Tuning an antibody Fv against a plasmid maintenance system killer protein

The target is a plasmid maintenance system killer protein from Bacillota: MEIGYDKPKLEKYFDNYTEMQKKIGPPLTKCVKLRINQLGAATTFQEYLDIGLGKPHDLSGVDHGCYGISLTANYRLVVYPDADDLSSESLSNCKKVFIKGVIDYHGSHRSVLIP

The starting binder is an antibody Fv, with heavy-chain and light-chain variable domains: VH: EVQLVESGGGLVQPGGSLRLSCAASGFTLSNDDIHWVRQAPGKGLEWVASIYLEFGSTYYADSVKGRFTISADTSKNTAYLQMNSLRAEDTAVYYCARLGDDAEEFVYFAYWGQGTLVTVSS VL: DIQMTQSPSSLSASVGDRVTITCRASQSVDKIVAWYQQKPGKAPKLLIYSTDNLQSGVPSRFSGSRSGTDFTLTISSLQPEDFATYYCQQWNSTSYTFGQGTKVEIK

This is the structural model for those sequences.
């Protein structure tokens, strides 16, 4: 799948894992790198969801319309499909995903780590 | 299959130096990670150092910072631990290790070598 | 510095017993832990990652759980091959911390 960015400044980190690991540490950066490779290998967003890697699930609140993909513990790679809606039919034709960020969801708290 | 083989352990006097090797097979070290974890006789496990070749970064436990250097030779698929200014408390079995293959395993040591004994004694 | 306080330091048990080992983290933040098994003269073996996920090939009698800052390894029915020393481990950004270990001995 084609991978885009919600904000231009995300490219600093997602095009340069050496910069990302300085901000979030090497282990979490390895997790991000693997999830990006898995997203890139999938043909459509629905195909990625069907494989189930990282237990992707749709989010609510400020992240409504996004999916959370597990990195480790409470850390999530947050993405949204380039699609008109989240129906299985729309996601089966979706060939591009946007990265929103790396977000820590612990307890009732939400902390953005990237950007 | 992933394999890690340590070598270079032995008897050394306090203040001396020793270089350990970790020969890796079943993966390409240049895109991966190697860690050193030690265990003093009859004691628990202690993380010592990490190298992340995919990021060009190294990290050390406070107990060894400034005395130990982790490095690698990617042409030999081998990591090294240079140990200088050795002390009696550095006496341990030294294991090299690698993180797991899945994202949720990337913070845990899934692969271990057999260990090599370092004895620091007068 | 994160400290892992592991208890008990040793225990004696019989084949078939339910065994429980606890690690307490020094910080109240939401942390993840791993559990390792080590037999004499051998390298540690990863059993459980991310608190409650079994590593591939690990028997289902092993389980992990969490309550607050307390992390627990449970062996539901102890087998002869389970007599070993067990370590918990947690990670922060760049470093790793192990518990002191729990030796499980035959009664």
């Amino acid at each position: 799948m084609e991978i885009g960015y919600d904000k231009p400044k995300l490219e600093k980190y997602f095009d340069n894992y050496t910069e990302m690991q300085k901000k979030i540490g090497p282990p979490l950066t390895k997790c991000v790198k693997l999830r990006i490779n898995q997203l890139g290998a999938a043909t459509t967003f629905q195909e990625y969801l069907d494989i189930g890697l990282g237990k992707p699930h749709d989010l609510s609140g400020v992240d409504h319309g996004c999916y959370g993909i597990s990195l480790t513990a409470n850390y999530r790679l947050v993405v949204y499909p380039d699609a008109d809606d989240l129906s299985s039919e729309s996601l089966s034709n979706c060939k591009k995903v946007f990265i929103k960020g790396v977000i820590d969801y612990h307890g009732s708290h939400r902390s953005v780590l990237i950007p | 299959e992933v394999q890690l083989v340590e070598s270079g352990g032995g008897l050394v006097q306090p203040g001396g130096s020793l270089r350990l090797s970790c020969a890796a097979s079943g993966f390409t070290l240049s895109n991966d990670d190697i860690h050193w974890v030690r265990q003093a006789p009859g004691k628990g496990l202690e993380w010592v150092a990490s190298i992340y070749l995919e990021f060009g970064s190294t990290y050390y436990a406070d107990s060894v910072k400034g005395r130990f250097t982790i490095s690698a030779d990617t042409s030999k698929n081998t990591a090294y631990l240079q140990m200088n200014s050795l002390r009696a408390e550095d006496t341990a079995v030294y294991y090299c290790a690698r993180l797991g293959d899945d994202a949720e395993e990337f913070v845990y040591f899934a692969y271990w070598g057999q260990g090599t004994l370092v004895t620091v004694s007068s | 510095d994160i400290q892992m306080t592991q208890s008990p330091s040793s225990l004696s048990a019989s084949v078939g017993d339910r065994v429980t080992i606890t690690c307490r983290a020094s910080q109240s933040v939401d942390k993840i832990v791993a559990w390792y098994q080590q037999k004499p003269g051998k390298a540690p073996k990863l059993l459980i990652y991310s608190t409650d996920n079994l590593q591939s090939g690990v028997p289902s009698r092993f389980s992990g759980s969490r309550s607050g800052t307390d992390f627990t390894l449970t062996i539901s029915s102890l087998q002869p091959e389970d007599f070993a020393t067990y370590y918990c481990q947690q990670w922060n950004s760049t470093s790793y911390t192990f518990g002191q270990g729990t030796k499980v001995e035959i009664k």

The site combines a helical stretch of the target with a nearby strand-and-loop patch. Heavy-chain loops cover the helical part, placing acidic side chains against target K30 and K33 and aromatic rings around target Q21 and P26. The light chain meets target P27 and the patch from T72 to Y75. Residues are numbered sequentially along each chain, without an antibody numbering scheme.

All structures and outcomes here are computed predictions, and none has been tested in the lab. Each variant is made from, and compared with, the best design so far, called the parent.

1. What does heavy-chain Y52M + Y59V do to the starting design? It comes out far behind in the prediction. In the parent, these CDR-H2 tyrosines rest against target P26, with heavy-chain Y52 also touching target K30 and heavy-chain Y59 hydrogen bonding to target Q21. The variant cannot be placed reliably on the target. Losing the rings is a plausible cause, though neither swap can be blamed alone.

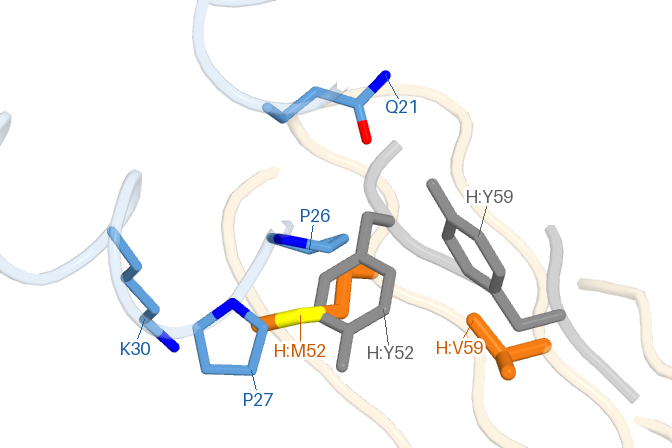
Heavy-chain Y52M + Y59V beside target Q21, P26, P27 and K30, with old side chains in gray, new ones in orange and target residues in blue. In every panel, a dashed line is a polar contact in that particular model; only those that persist from model to model count as bonds in the text.

2. How does light-chain D30G fare? The swap is predicted to be very harmful. The CDR-L1 aspartate hydrogen bonds to target N74, whereas glycine only grazes target N74 and H106. Contacts shift farther away too, with heavy-chain E54 and L99 losing their hold on target K30. This suggests that the aspartate helps position the whole Fv, although glycine's flexibility may also matter.

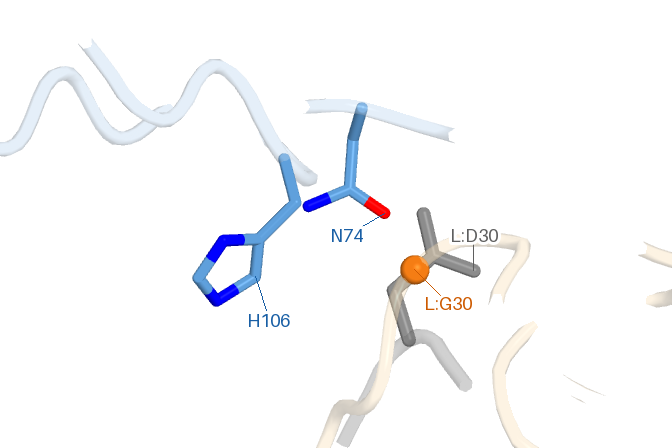
Light-chain D30G with target N74 and H106.

3. What happens with heavy-chain F55S + F106V? The prediction puts it far behind the parent. Heavy-chain F55 in CDR-H2 nestles among target Y17, Q21, P26, T29 and K30, while heavy-chain F106 in CDR-H3 covers target K30, C31 and L34. With both rings gone, no dependable binding arrangement emerges, probably because the small replacements cannot cover that surface.

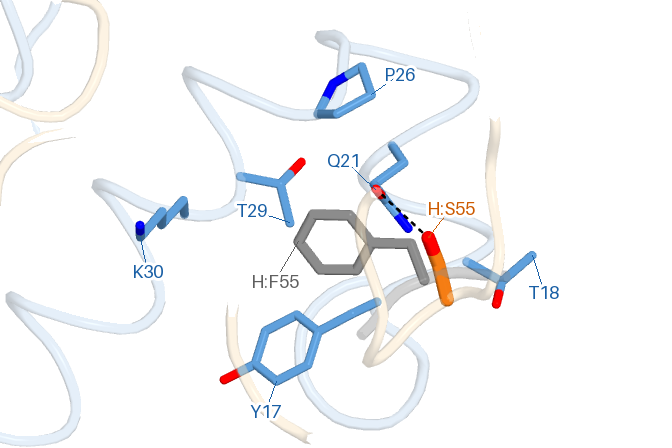
Heavy-chain F55S among target Y17, T18, Q21, P26, T29 and K30.

4. What about exchanging aromatics, with heavy-chain F106W + light-chain W91F? This variant comes out behind in the prediction. The new heavy-chain tryptophan reaches the same target residues as before, while the smaller ring in CDR-L3 keeps target P27 but loses Y75. Heavy-chain E54 and L99 also let go of target K30. Either lost coverage or added bulk could be responsible.

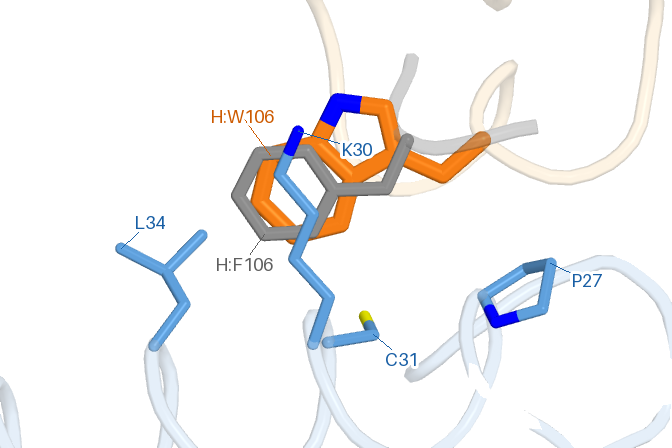
Heavy-chain F106W with target P27, K30, C31 and L34.

5. What is the effect of heavy-chain E54P? It is predicted to do a great deal of harm. The CDR-H2 glutamate forms salt bridges with target K30 and K33, but proline is uncharged and scarcely reaches K33. Heavy-chain D32 picks up a salt bridge to target K30 without rescuing the variant. The missing charge is a likely cause, and proline may also strain the loop.

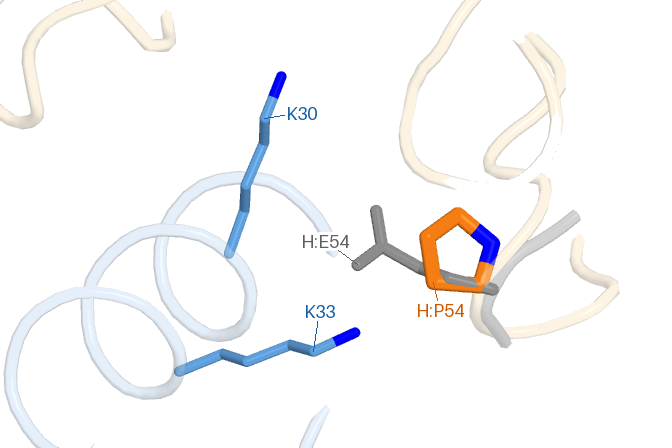
Heavy-chain E54P with target K30 and K33.

6. Where does light-chain T94Y land? It comes out ahead in the prediction and becomes the parent. Threonine at this CDR-L3 position only brushes target P26. Tyrosine lies against target G25 and P26 and hydrogen bonds to the backbone of target K22 and K23. Its long, hydroxyl-tipped ring appears to span a gap that threonine cannot.

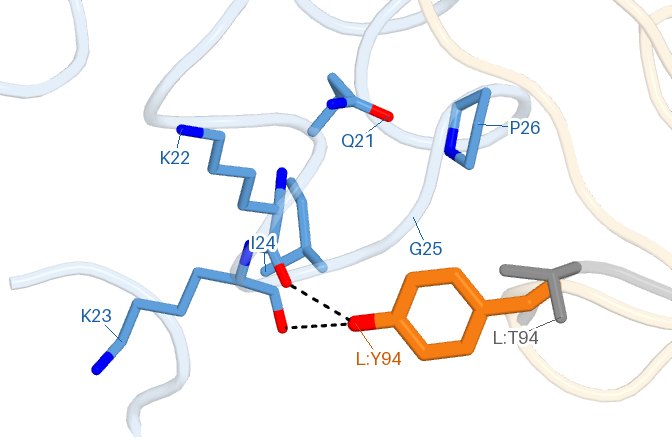
Light-chain T94Y along target Q21 through P26.

7. How does the new parent respond to heavy-chain T28S + light-chain D30G? The pair is predicted to be harmful. Heavy-chain position 28, in CDR-H1, makes no lasting target contact with either side chain. Light-chain G30 gives up the aspartate's contacts with target N74 and its packing against H106, making a backbone hydrogen bond to H106 instead. The glycine is the likelier culprit, since it hurts on its own in variant 2.

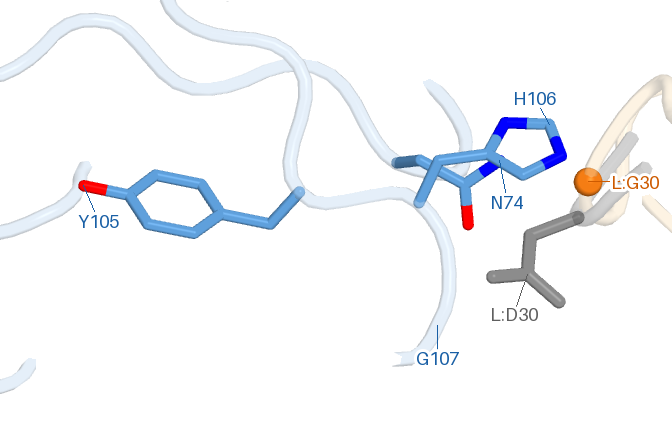
Light-chain D30G with target N74, Y105, H106 and G107.

8. Does heavy-chain L99I make a difference? Yes, it falls behind the parent in the prediction. Leucine and isoleucine both touch target K30 from this CDR-H3 position, so the contacts do not explain the result. Isoleucine branches closer to the backbone, which might suit the loop less well.

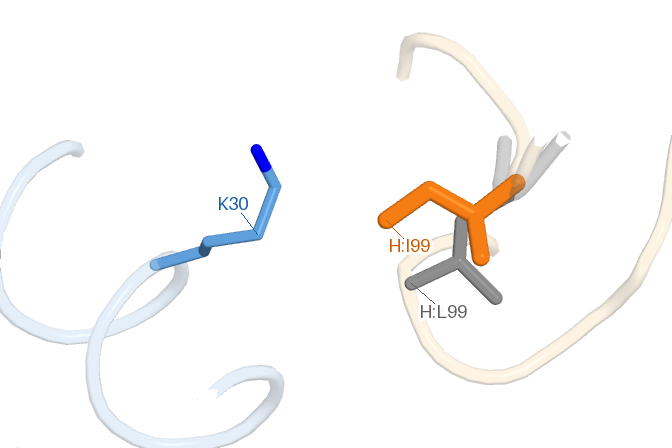
Heavy-chain L99I next to target K30.

9. What comes of light-chain S93Y? This swap is predicted to be helpful and joins light-chain T94Y in the parent. The CDR-L3 serine only skims target I24 through P27. Tyrosine settles against target I24 and Y75 and hydrogen bonds to Y75, while neighboring light-chain Y94 gains packing against target K22. The ring seems to fill space between the two parts of the site.

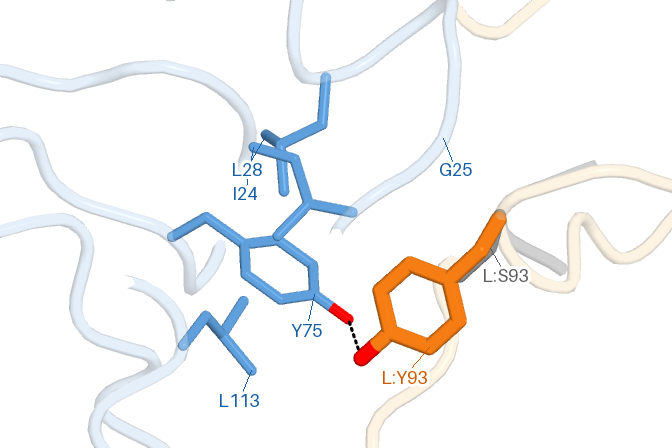
Light-chain S93Y with target I24, G25, L28, Y75 and L113.

10. How does heavy-chain S57T + A103I compare? It comes out behind in the prediction. In CDR-H3, isoleucine extends alanine's contact with target C31 to L34, R35 and L71. In CDR-H2, threonine touches target Q21 but lacks serine's hydrogen bond. Heavy-chain E54 and F55 also lose target K30, and F55 loses its backbone hydrogen bond to target T18. The added packing apparently fails to offset these losses, but the two swaps cannot be judged separately.

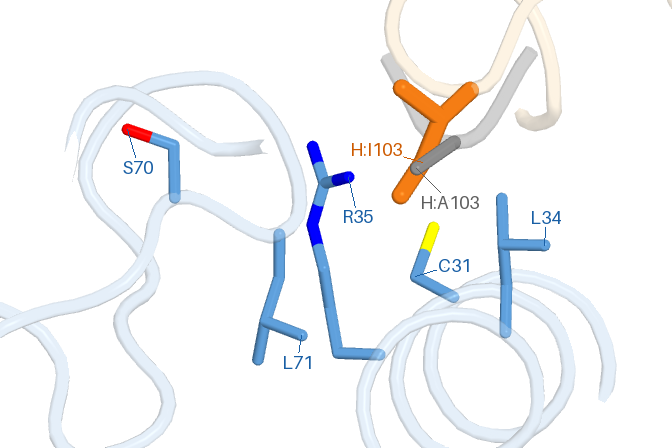
Heavy-chain A103I with target C31, L34, R35, S70 and L71.

11. What does heavy-chain Y59M do? It is predicted to be harmful. Methionine keeps the contact with target P26 and adds P27, but lacks tyrosine's hydrogen bond to target Q21. Heavy-chain S57 loses its bond to that glutamine too, and light-chain Y94 no longer rests against target K22. Hydrophobic contact alone seems insufficient here.

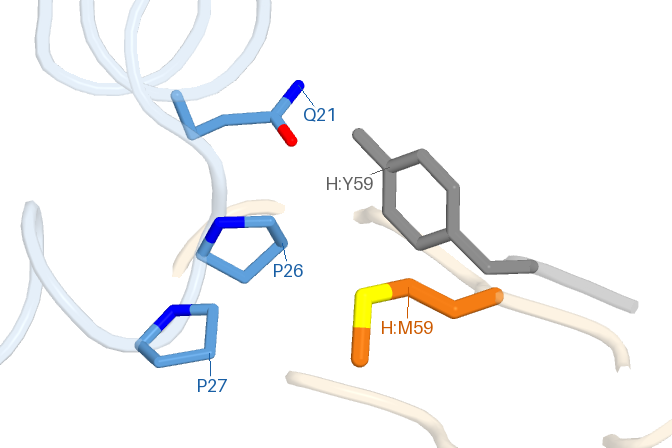
Heavy-chain Y59M with target Q21, P26 and P27.

12. And heavy-chain F55V? The prediction places it far behind. Of the broad target surface under the phenylalanine, valine reaches only Q21, and the backbone hydrogen bond to target T18 disappears. Heavy-chain E54 and L99 lose target K30, and heavy-chain Y59 loses its bond to target Q21. This single swap points to the ring as an anchor for its neighbors.

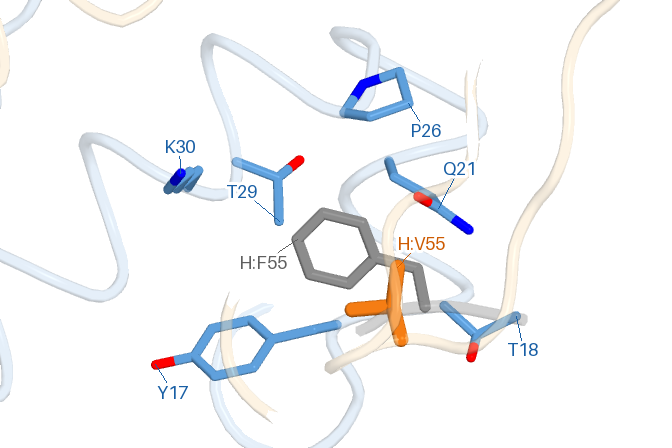
Heavy-chain F55V among target Y17, T18, Q21, P26, T29 and K30.

13. What follows from heavy-chain D33R + S57Y? The combination is predicted to be severely harmful. In the parent, heavy-chain D33 in CDR-H1 forms a salt bridge with target K30, and heavy-chain S57 hydrogen bonds to target Q21. The variant's placement is too uncertain to read contacts from. Arginine could repel the lysine and tyrosine could crowd the glutamine, but neither effect is isolated.

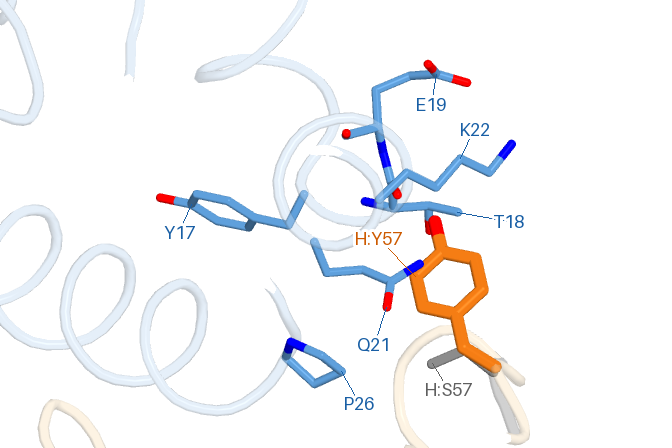
Heavy-chain S57Y, overlaid on the parent's pose, with target Y17, T18, E19, Q21, K22 and P26.

14. How does light-chain K31D + I32N turn out? It comes out ahead in the prediction, and both CDR-L1 swaps enter the parent. The lysine hardly meets target Y75, whereas aspartate hydrogen bonds to target N74. Asparagine trades isoleucine's packing against target T72, A73 and Y75 for a hydrogen bond to Y75. Light-chain S50 now bonds to target T72 and touches A73, and heavy-chain V107 also reaches T72. This patch seems to prefer polar partners, though the credit belongs to the pair.

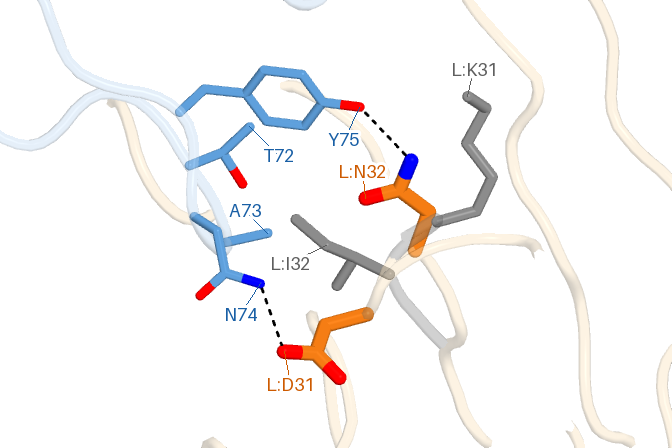
Light-chain K31D + I32N with target T72, A73, N74 and Y75.

15. What happens with light-chain N32F? It drops far behind the parent in the prediction. Phenylalanine lies against target T72, A73 and Y75, as the original isoleucine does, but gives up the hydrogen bond to Y75. Light-chain D30 also switches its hydrogen bond from target N74 to Y75. A small polar side chain appears to fit this network better than a bulky hydrophobic one.

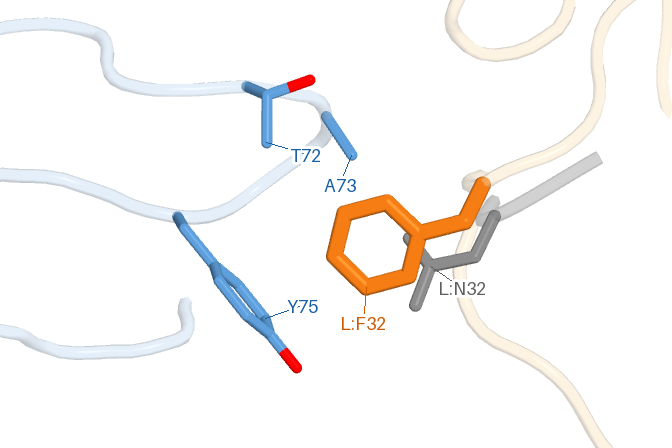
Light-chain N32F with target T72, A73 and Y75.

16. Where does heavy-chain F55G + light-chain Y94L stand? It is predicted to be very harmful, leaving the parent unchanged. Glycine removes the ring lodged between target Y17 and K30, and leucine lacks the hydroxyl that can reach the backbone of target K22 and K23. No trustworthy complex emerges. Variant 12 suggests that losing heavy-chain F55 is costly enough by itself, so the leucine's share is unknown.

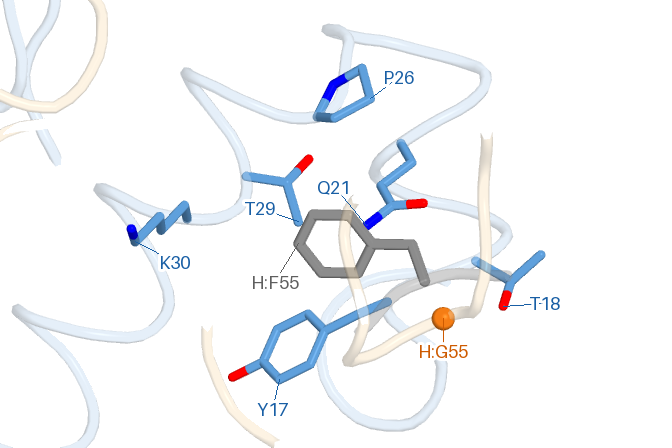
Heavy-chain F55G among target Y17, T18, Q21, P26, T29 and K30.

The best design overall is variant 14, which carries light-chain K31D + I32N + S93Y + T94Y and an unchanged heavy chain. It comes out far ahead of the starting design in the prediction, with a confidently modelled interface.

Its sequence is: VH: EVQLVESGGGLVQPGGSLRLSCAASGFTLSNDDIHWVRQAPGKGLEWVASIYLEFGSTYYADSVKGRFTISADTSKNTAYLQMNSLRAEDTAVYYCARLGDDAEEFVYFAYWGQGTLVTVSS VL: DIQMTQSPSSLSASVGDRVTITCRASQSVDDNVAWYQQKPGKAPKLLIYSTDNLQSGVPSRFSGSRSGTDFTLTISSLQPEDFATYYCQQWNYYSYTFGQGTKVEIK

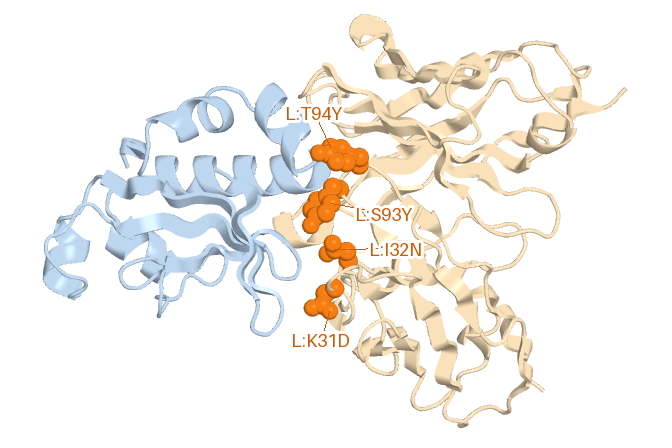
The whole final complex, with the target in pale blue, the binder in pale orange and the side chains that differ from the start as orange spheres.

So what does this target want from a binder? On the helical stretch, the predictions favor acidic side chains surrounded by aromatic packing. Heavy-chain D33 and E54 pair with target K30, and E54 also reaches target K33. Heavy-chain F55 supplies a broad ring, heavy-chain Y59 and S57 hydrogen bond to target Q21, and leucine is preferred to isoleucine at heavy-chain 99. Heavy-chain Y52 and F106 and light-chain W91 complete the packing, although they, like heavy-chain D33 and S57, are only changed in paired swaps.

On the light-chain side, the predictions favor tyrosines at 93 and 94, which combine packing with hydrogen bonds to target Y75 and the backbone of target K22 and K23. Facing target N74 and Y75, they favor short polar side chains: light-chain D30, D31 and N32. Light-chain D30 beats glycine in both comparisons, although it ends up near the like charge of target D104.

The predictions argue against shrinking the interface aromatics, removing the acids near the target's lysines, giving up hydrogen bonds to target Q21, or putting a bulky hydrophobe at light-chain 32. Touching more of the target is not enough, as the favored variants all add hydrogen bonds while keeping the heavy-chain anchors in place.